# Reshaping a minibinder for pseudouridine-5'-phosphate glycosidase

The starting design was a 63-residue minibinder with four strands and a helix, lying against part of pseudouridine-5'-phosphate glycosidase. All structures and binding effects here were computed, and experiments might show something different.

Target sequence: MHALTIRQTLSRAFSSQSRGLSRLTAVRERGAPIDVHPEVEDALATNKPVVALETALTTHGLPPPVNLDVTKALETCVRQSGAVPATIGVVGGRVKIGLRDADLERLADVTRQPRSVKISRRDIAPALALKADGGTTIAATTIFAAMAGIKIFATGG

Starting binder: EKIIKIGKNLYAIKVEVNGYPIVVIEDKKTGEAIAVVNLGPIKATEKEIEEAKKKAKEILKKQ

The binder's fourth strand ran alongside a target strand, with backbone hydrogen bonds from Val36 and Asn38 to target Gly157 and Thr155. Binder Ile4, Ile6, Leu10, Val23, Ile25, Val37 and Leu39 covered a largely nonpolar target helix between Val66 and Gln80, and binder Lys14 hydrogen-bonded to target Ser81.

Each mutant was made from, and compared with, the best design so far, called the template. Replaced residues always belong to the binder.

## Ala12 to Leu, Tyr20 to Lys

The first mutant had leucine in place of Ala12, which grazed target Ala73 and Cys77, and lysine in place of Tyr20, which had no lasting contact. The model suggested that the pair left affinity about where it was. Leu12 rested more fully against the same residues, but filling that space brought no evident gain, and the starting design remained the template.

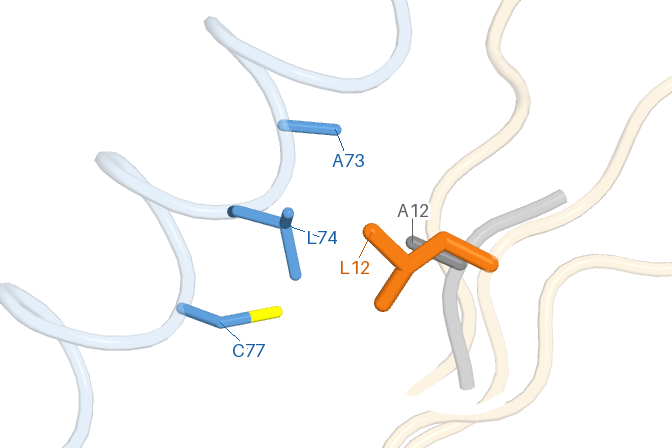
Leucine in place of Ala12 near target Ala73, Leu74 and Cys77, with the old side chain gray, the new one orange and target residues blue. In every panel, a dashed line is a polar contact in that particular model; a bond that most other predictions lack is treated as absent in the text.

## Gly19 to Glu, Ile25 to Leu

Glutamate went in place of Gly19, which brushed target Ile6, and leucine in place of Ile25, which lay against target Val70. Put simply, the binder was predicted to stick less tightly, and both were dropped. The model could not place it reliably, so any reason is a guess: the loop may have needed glycine's flexibility, or the strand isoleucine's shape.

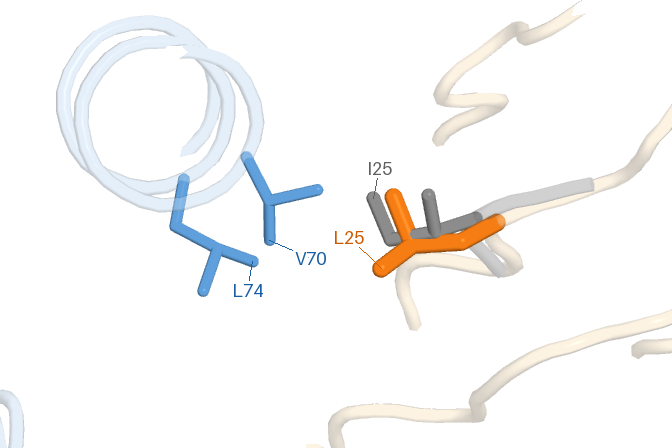
Leucine in place of Ile25, with target Val70 and Leu74.

## Ile4 to Leu, Glu16 to Leu

This mutant put leucine in place of both Ile4, which touched target Thr76 and Gln80, and Glu16, which had no regular partner. With these replacements, the modelled grip was about the same, and the template stayed. The binder's position was too uncertain to explain why.

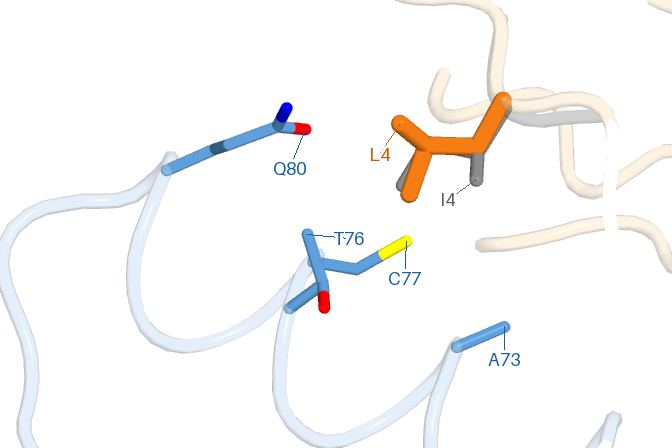
Leucine in place of Ile4, with target Ala73, Thr76, Cys77 and Gln80.

## Pro21 to Arg, Val23 to Thr

Arginine came in place of Pro21, which rested on target Ile6, and threonine in place of Val23, which met target Leu74 and Cys77. The mutant's predicted affinity sank below the template's, and it was discarded. No dependable arrangement emerged, though threonine's hydroxyl may have suited that greasy patch poorly.

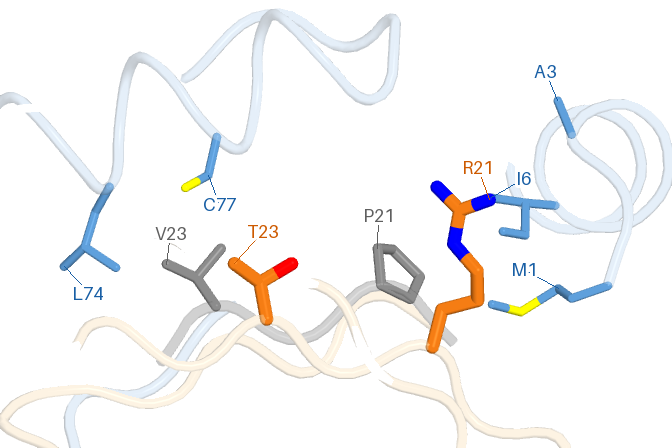
Arginine in place of Pro21 and threonine in place of Val23, with target Ile6, Leu74 and Cys77.

## Glu1 to Ser, Leu10 to Phe

Serine stood in place of Glu1, which had no stable contact, and phenylalanine in place of Leu10, which touched target Val66. Given these replacements, the mutant was expected to roughly equal the template in binding, and neither was kept. Its placement was unresolved, so the ring's fit remained unknown.

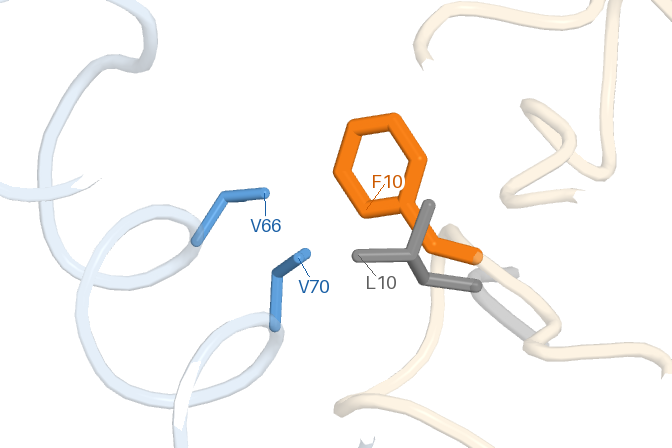
Phenylalanine in place of Leu10, with target Val66 and Val70.

## Glu16 to Val, Leu39 to Ile

Valine went in place of the uninvolved Glu16, and isoleucine in place of Leu39, which lay against target Cys77 and Val78. The model suggested that the pair raised affinity, and this became the template.

Val16 stayed out of the interface, while Ile39 now met target Val51 and Ala154. Binder Gly40 gained a backbone hydrogen bond to target Phe153, and binder Val37 and Pro41 reached target Thr155 and Ile152. Both new side chains branch near the backbone and favor strands, so either may have helped extend the pairing.

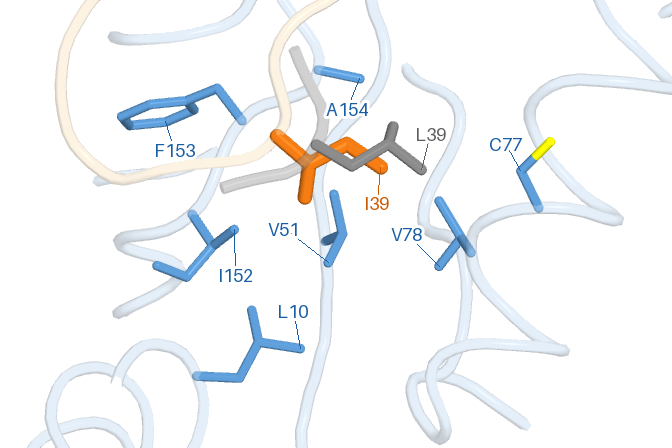
Isoleucine in place of Leu39, with target Val51, Cys77, Val78 and Ala154.

## Val36 to Thr

Threonine was tried in place of Val36, whose backbone bonded to target Gly157. The binder was predicted to stick much as before, so valine stayed. The bond survived, probably because it did not depend on the side chain.

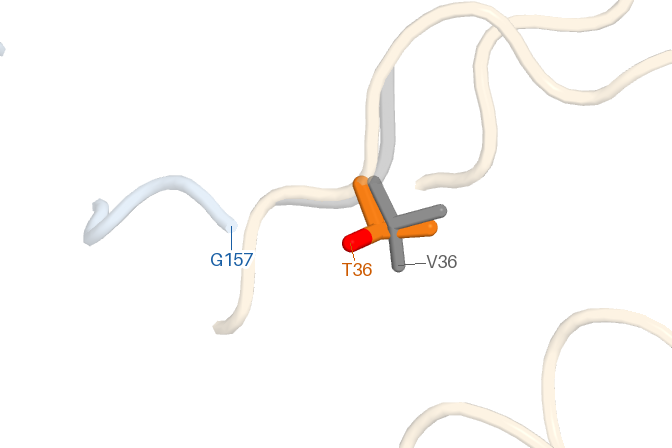
Threonine in place of Val36, with target Gly157.

## Ile4 to Val, Ile34 to Leu

Valine came in place of Ile4, which touched target Thr76, and leucine in place of Ile34, which skimmed target Leu62, Val66 and Val70. With both, the modelled grip was worse, and they were dropped. The complex was too uncertain to read, though the shorter valine may have lost reach.

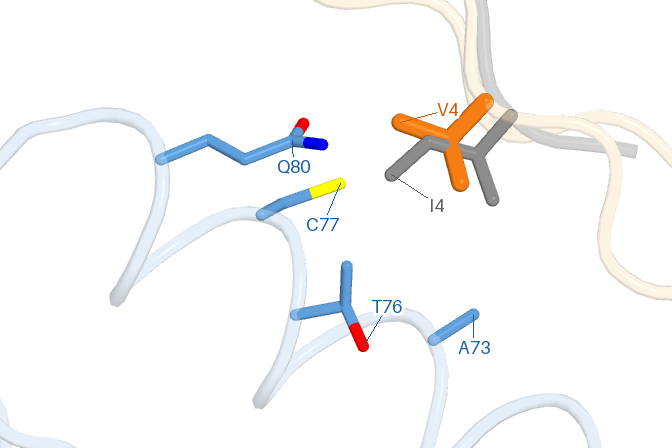
Valine in place of Ile4, with target Ala73, Thr76, Cys77 and Gln80.

## Pro21 to Asn

Asparagine went in place of Pro21, which by now had no persistent target contact. Predicted affinity rose above the template's, and the mutant took over.

Asn21 hydrogen-bonded to the backbone of target Leu4 and Ile6 and rested against target Thr5 and Ile6. Binder Asn38 added a bond with target Thr155, and binder Ile6 traded target Val70 for Asp69. A small amide offers hydrogen bonds that proline cannot, and removing proline may also have relaxed the strand.

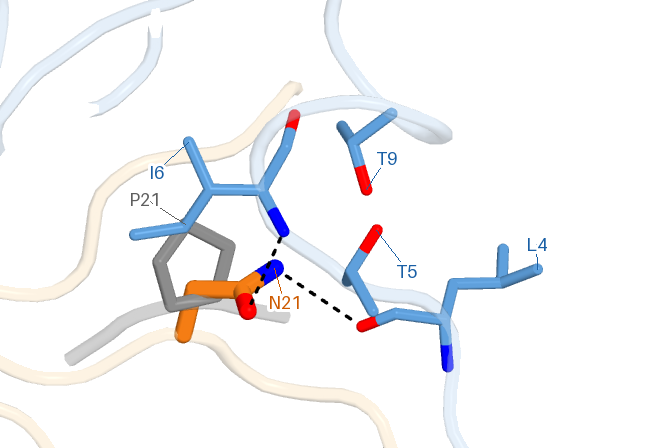
Asparagine in place of Pro21, with target Leu4, Thr5, Ile6 and Thr9.

## Glu1 to Asp, Asn18 to Asp

Aspartate stood in place of both Glu1 and Asn18, neither of which engaged the target. The mutant was expected to bind about as well as the template, which stayed. Asp1 only grazed target Gln80 and Asp18 found no partner, so both probably lay too far out to matter, despite small contact shifts elsewhere.

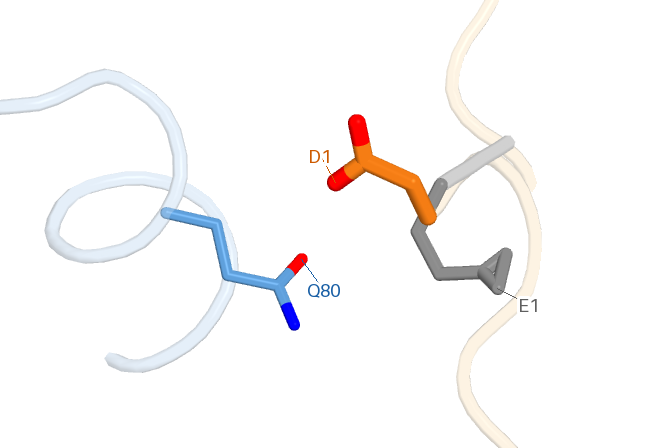
Aspartate in place of Glu1, with target Gln80.

## Ile6 to Met, Ile25 to Val

Methionine came in place of Ile6, which touched target Asp69 and Ala73, and valine in place of Ile25, next to target Val70. The model suggested lower affinity, and the pair was discarded. Val25 still reached Val70, but Met6 kept only Ala73, and binder Leu10 lost target Val66. The two isoleucines may have fitted the helix more snugly.

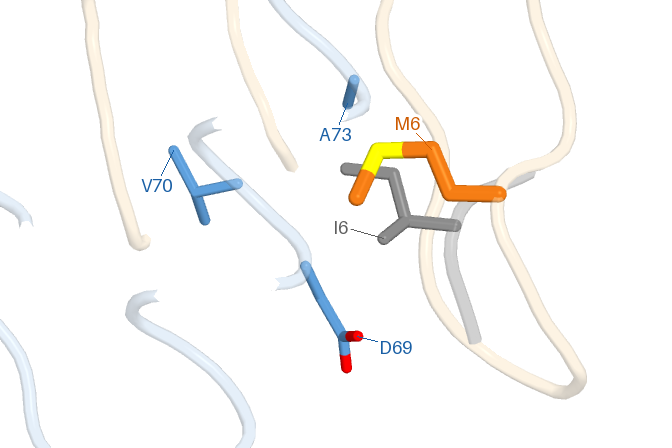
Methionine in place of Ile6, with target Asp69, Val70 and Ala73.

## Gly7 to Arg, Asn38 to Lys

Arginine went in place of Gly7, which had no regular contact, and lysine in place of Asn38, which hydrogen-bonded to target Thr155. Put simply, this binder was predicted to stick more tightly, and it became the template.

Arg7 lay against target Pro65 and formed a salt bridge with target Asp69. Lys38 kept the backbone pairing but lost asparagine's extra bond, and binder Ile39 left target Ala154. The new charge pair was a plausible source of the gain, though neither replacement was tested alone.

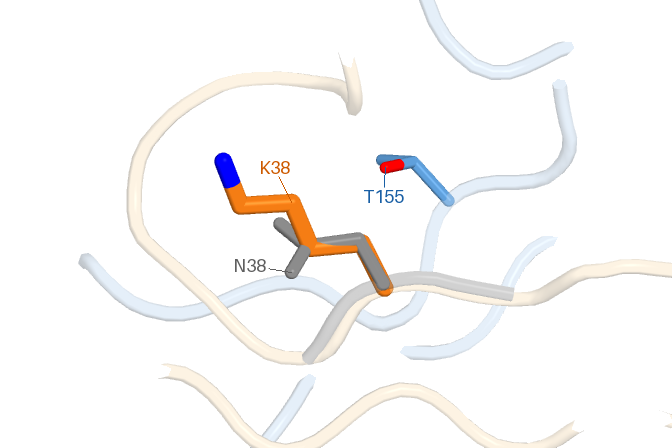
Lysine in place of Asn38, with target Thr155.

## Arg7 to Lys, Ile39 to Ala

Lysine came in place of Arg7, the partner of target Pro65 and Asp69, and alanine in place of Ile39, which touched target Val51. With these, the modelled grip was far worse, and both were dropped.

Lys7 preserved the salt bridge but lost Pro65. Ala39 only skimmed the target strand, and binder Pro41 lost target Ile152, although binder Ala35 gained target Leu57. Alanine probably left a nonpolar hollow unfilled, and lysine may have added to the loss.

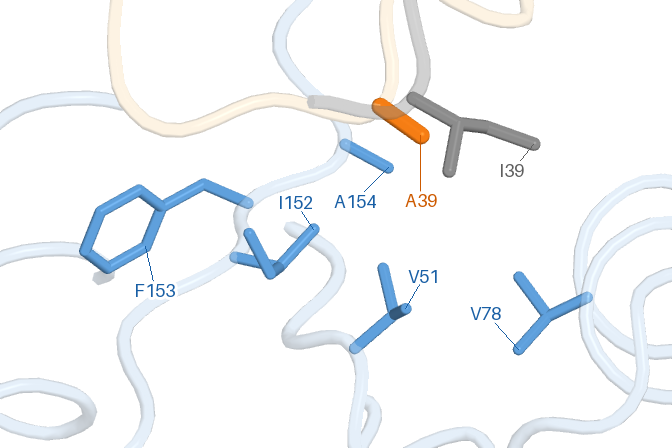
Alanine in place of Ile39, with target Val51, Val78, Ile152, Phe153 and Ala154.

## Ile4 to Leu, Ala44 to Pro

Leucine returned in place of Ile4, beside target Thr76, now with proline in place of Ala44, which brushed target Thr155. Predicted affinity rose above the template's, and both were carried forward.

Leu4 touched target Ala73 as well as Thr76. Pro44 settled against target Gly156 and Gly157, while binder Val36 lost its bond to Gly157. Proline may have stiffened the loop while covering the glycines. Leu4 had brought no gain in an earlier pairing, which hinted at Pro44 without isolating it.

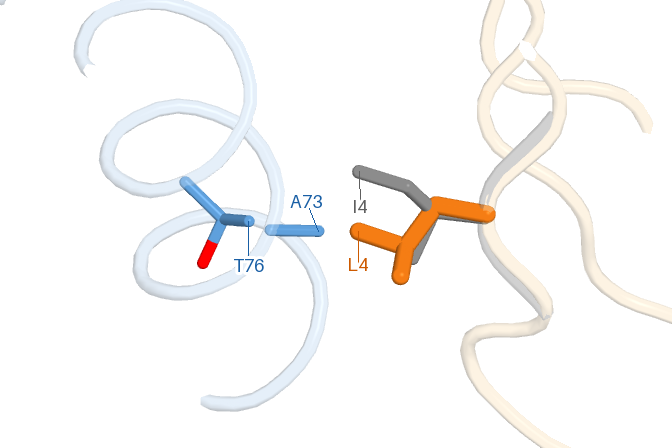
Leucine in place of Ile4, with target Ala73 and Thr76 and the old binder laid onto the new pose.

## Lys2 to Arg, Arg7 to Tyr

Arginine stood in place of Lys2, by now resting on target Gln80, and tyrosine in place of Arg7, which met target Pro65 and Asp69. The mutant was expected to fall far short of the template in binding, and was discarded. Arg2 lost Gln80, while Tyr7 kept Pro65 but could not form the salt bridge. The missing charge pair was a likely contributor, and binder Tyr20, Asn21 and Pro41 also lost contacts.

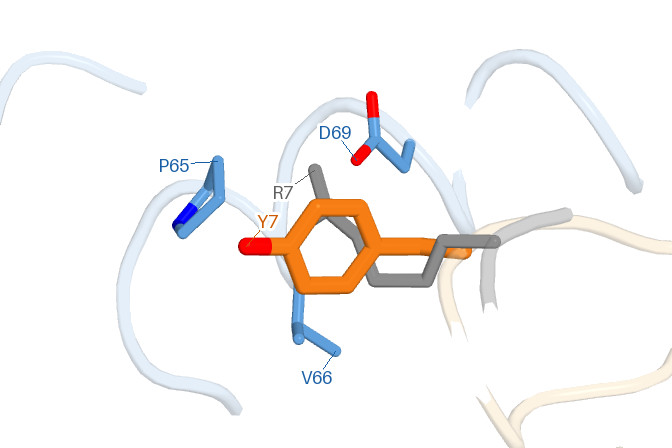
Tyrosine in place of Arg7, with target Pro65, Val66 and Asp69.

## Pro41 to Val

Valine went in place of Pro41, which lay against target Ile152. The model suggested that this left affinity much lower, so proline stayed. Val41 made only glancing contacts with target Thr9, Lys151, Ile152 and Phe153, and binder Asn21 lost the bond it had by then formed with target Ser81. Proline's ring had probably held the loop in shape.

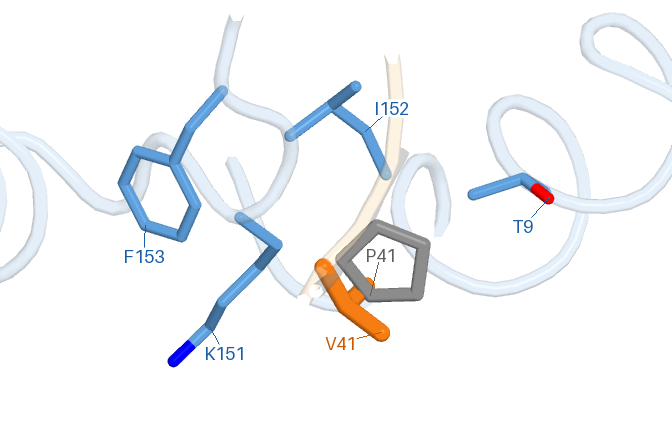
Valine in place of Pro41, with target Thr9, Lys151, Ile152 and Phe153.

## Lys38 to Arg

Arginine came in place of Lys38, whose backbone paired with target Thr155. The binder was predicted to stick far less tightly, and lysine stayed. The pairing survived, but binder Lys14 and Asn21 lost target Ser81, and binder Pro41 lost target Ile152. The bulkier group may have shifted the binder, though local contacts did not explain so large a drop.

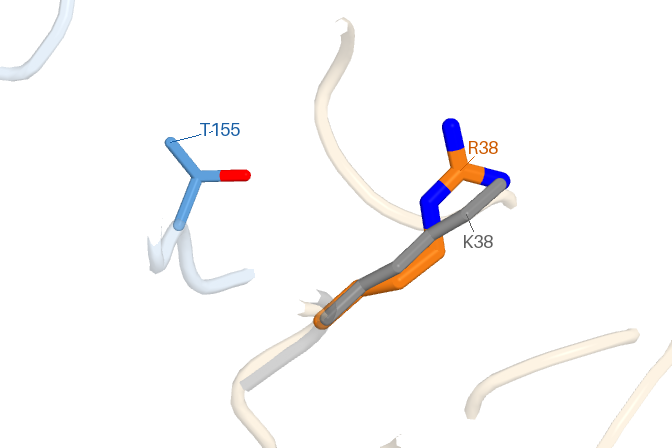
Arginine in place of Lys38, with target Thr155.

## What this target wants

The best design carried Leu4, Arg7, Val16, Asn21, Lys38, Ile39 and Pro44. Its interface was confidently modelled, and it was predicted to bind far better than the start.

Final binder: EKILKIRKNLYAIKVVVNGYNIVVIEDKKTGEAIAVVKIGPIKPTEKEIEEAKKKAKEILKKQ

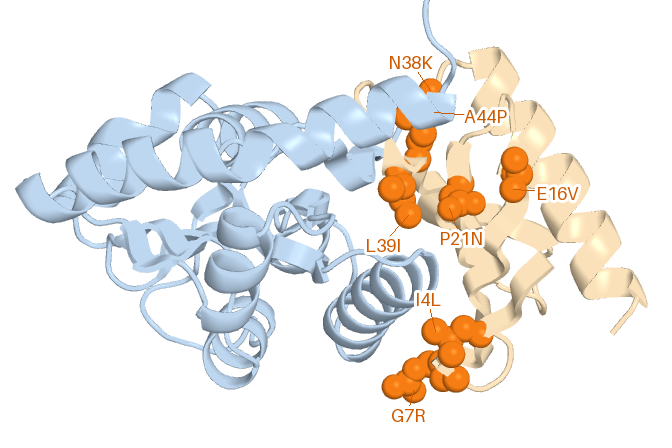
The whole final complex, with the target pale blue, the binder pale orange and side chains that differ from the start as orange spheres.

The predictions favored a binder strand paired through the backbone of Lys38 and Gly40 with target Thr155 and Phe153. Around it they favored nonpolar side chains: Val37 against target Leu74 and Ala154, Ile39 against target Val51 and Val78, and prolines at 41 and 44 against target Ile152 and the two glycines.

Along the target helix, they favored aliphatic residues at binder positions 4, 6, 10, 23 and 25. At the edges, they favored Arg7, which both covered target Pro65 and paired with target Asp69, and polar Lys14 and Asn21 beside target Ser81.

The clearest things to avoid were valine at 41 and arginine at 38, each predicted to be very costly alone. Paired replacements also cautioned, less directly, against shrinking Ile39, giving up Arg7, making position 23 polar, or reshaping Ile6 and Ile25.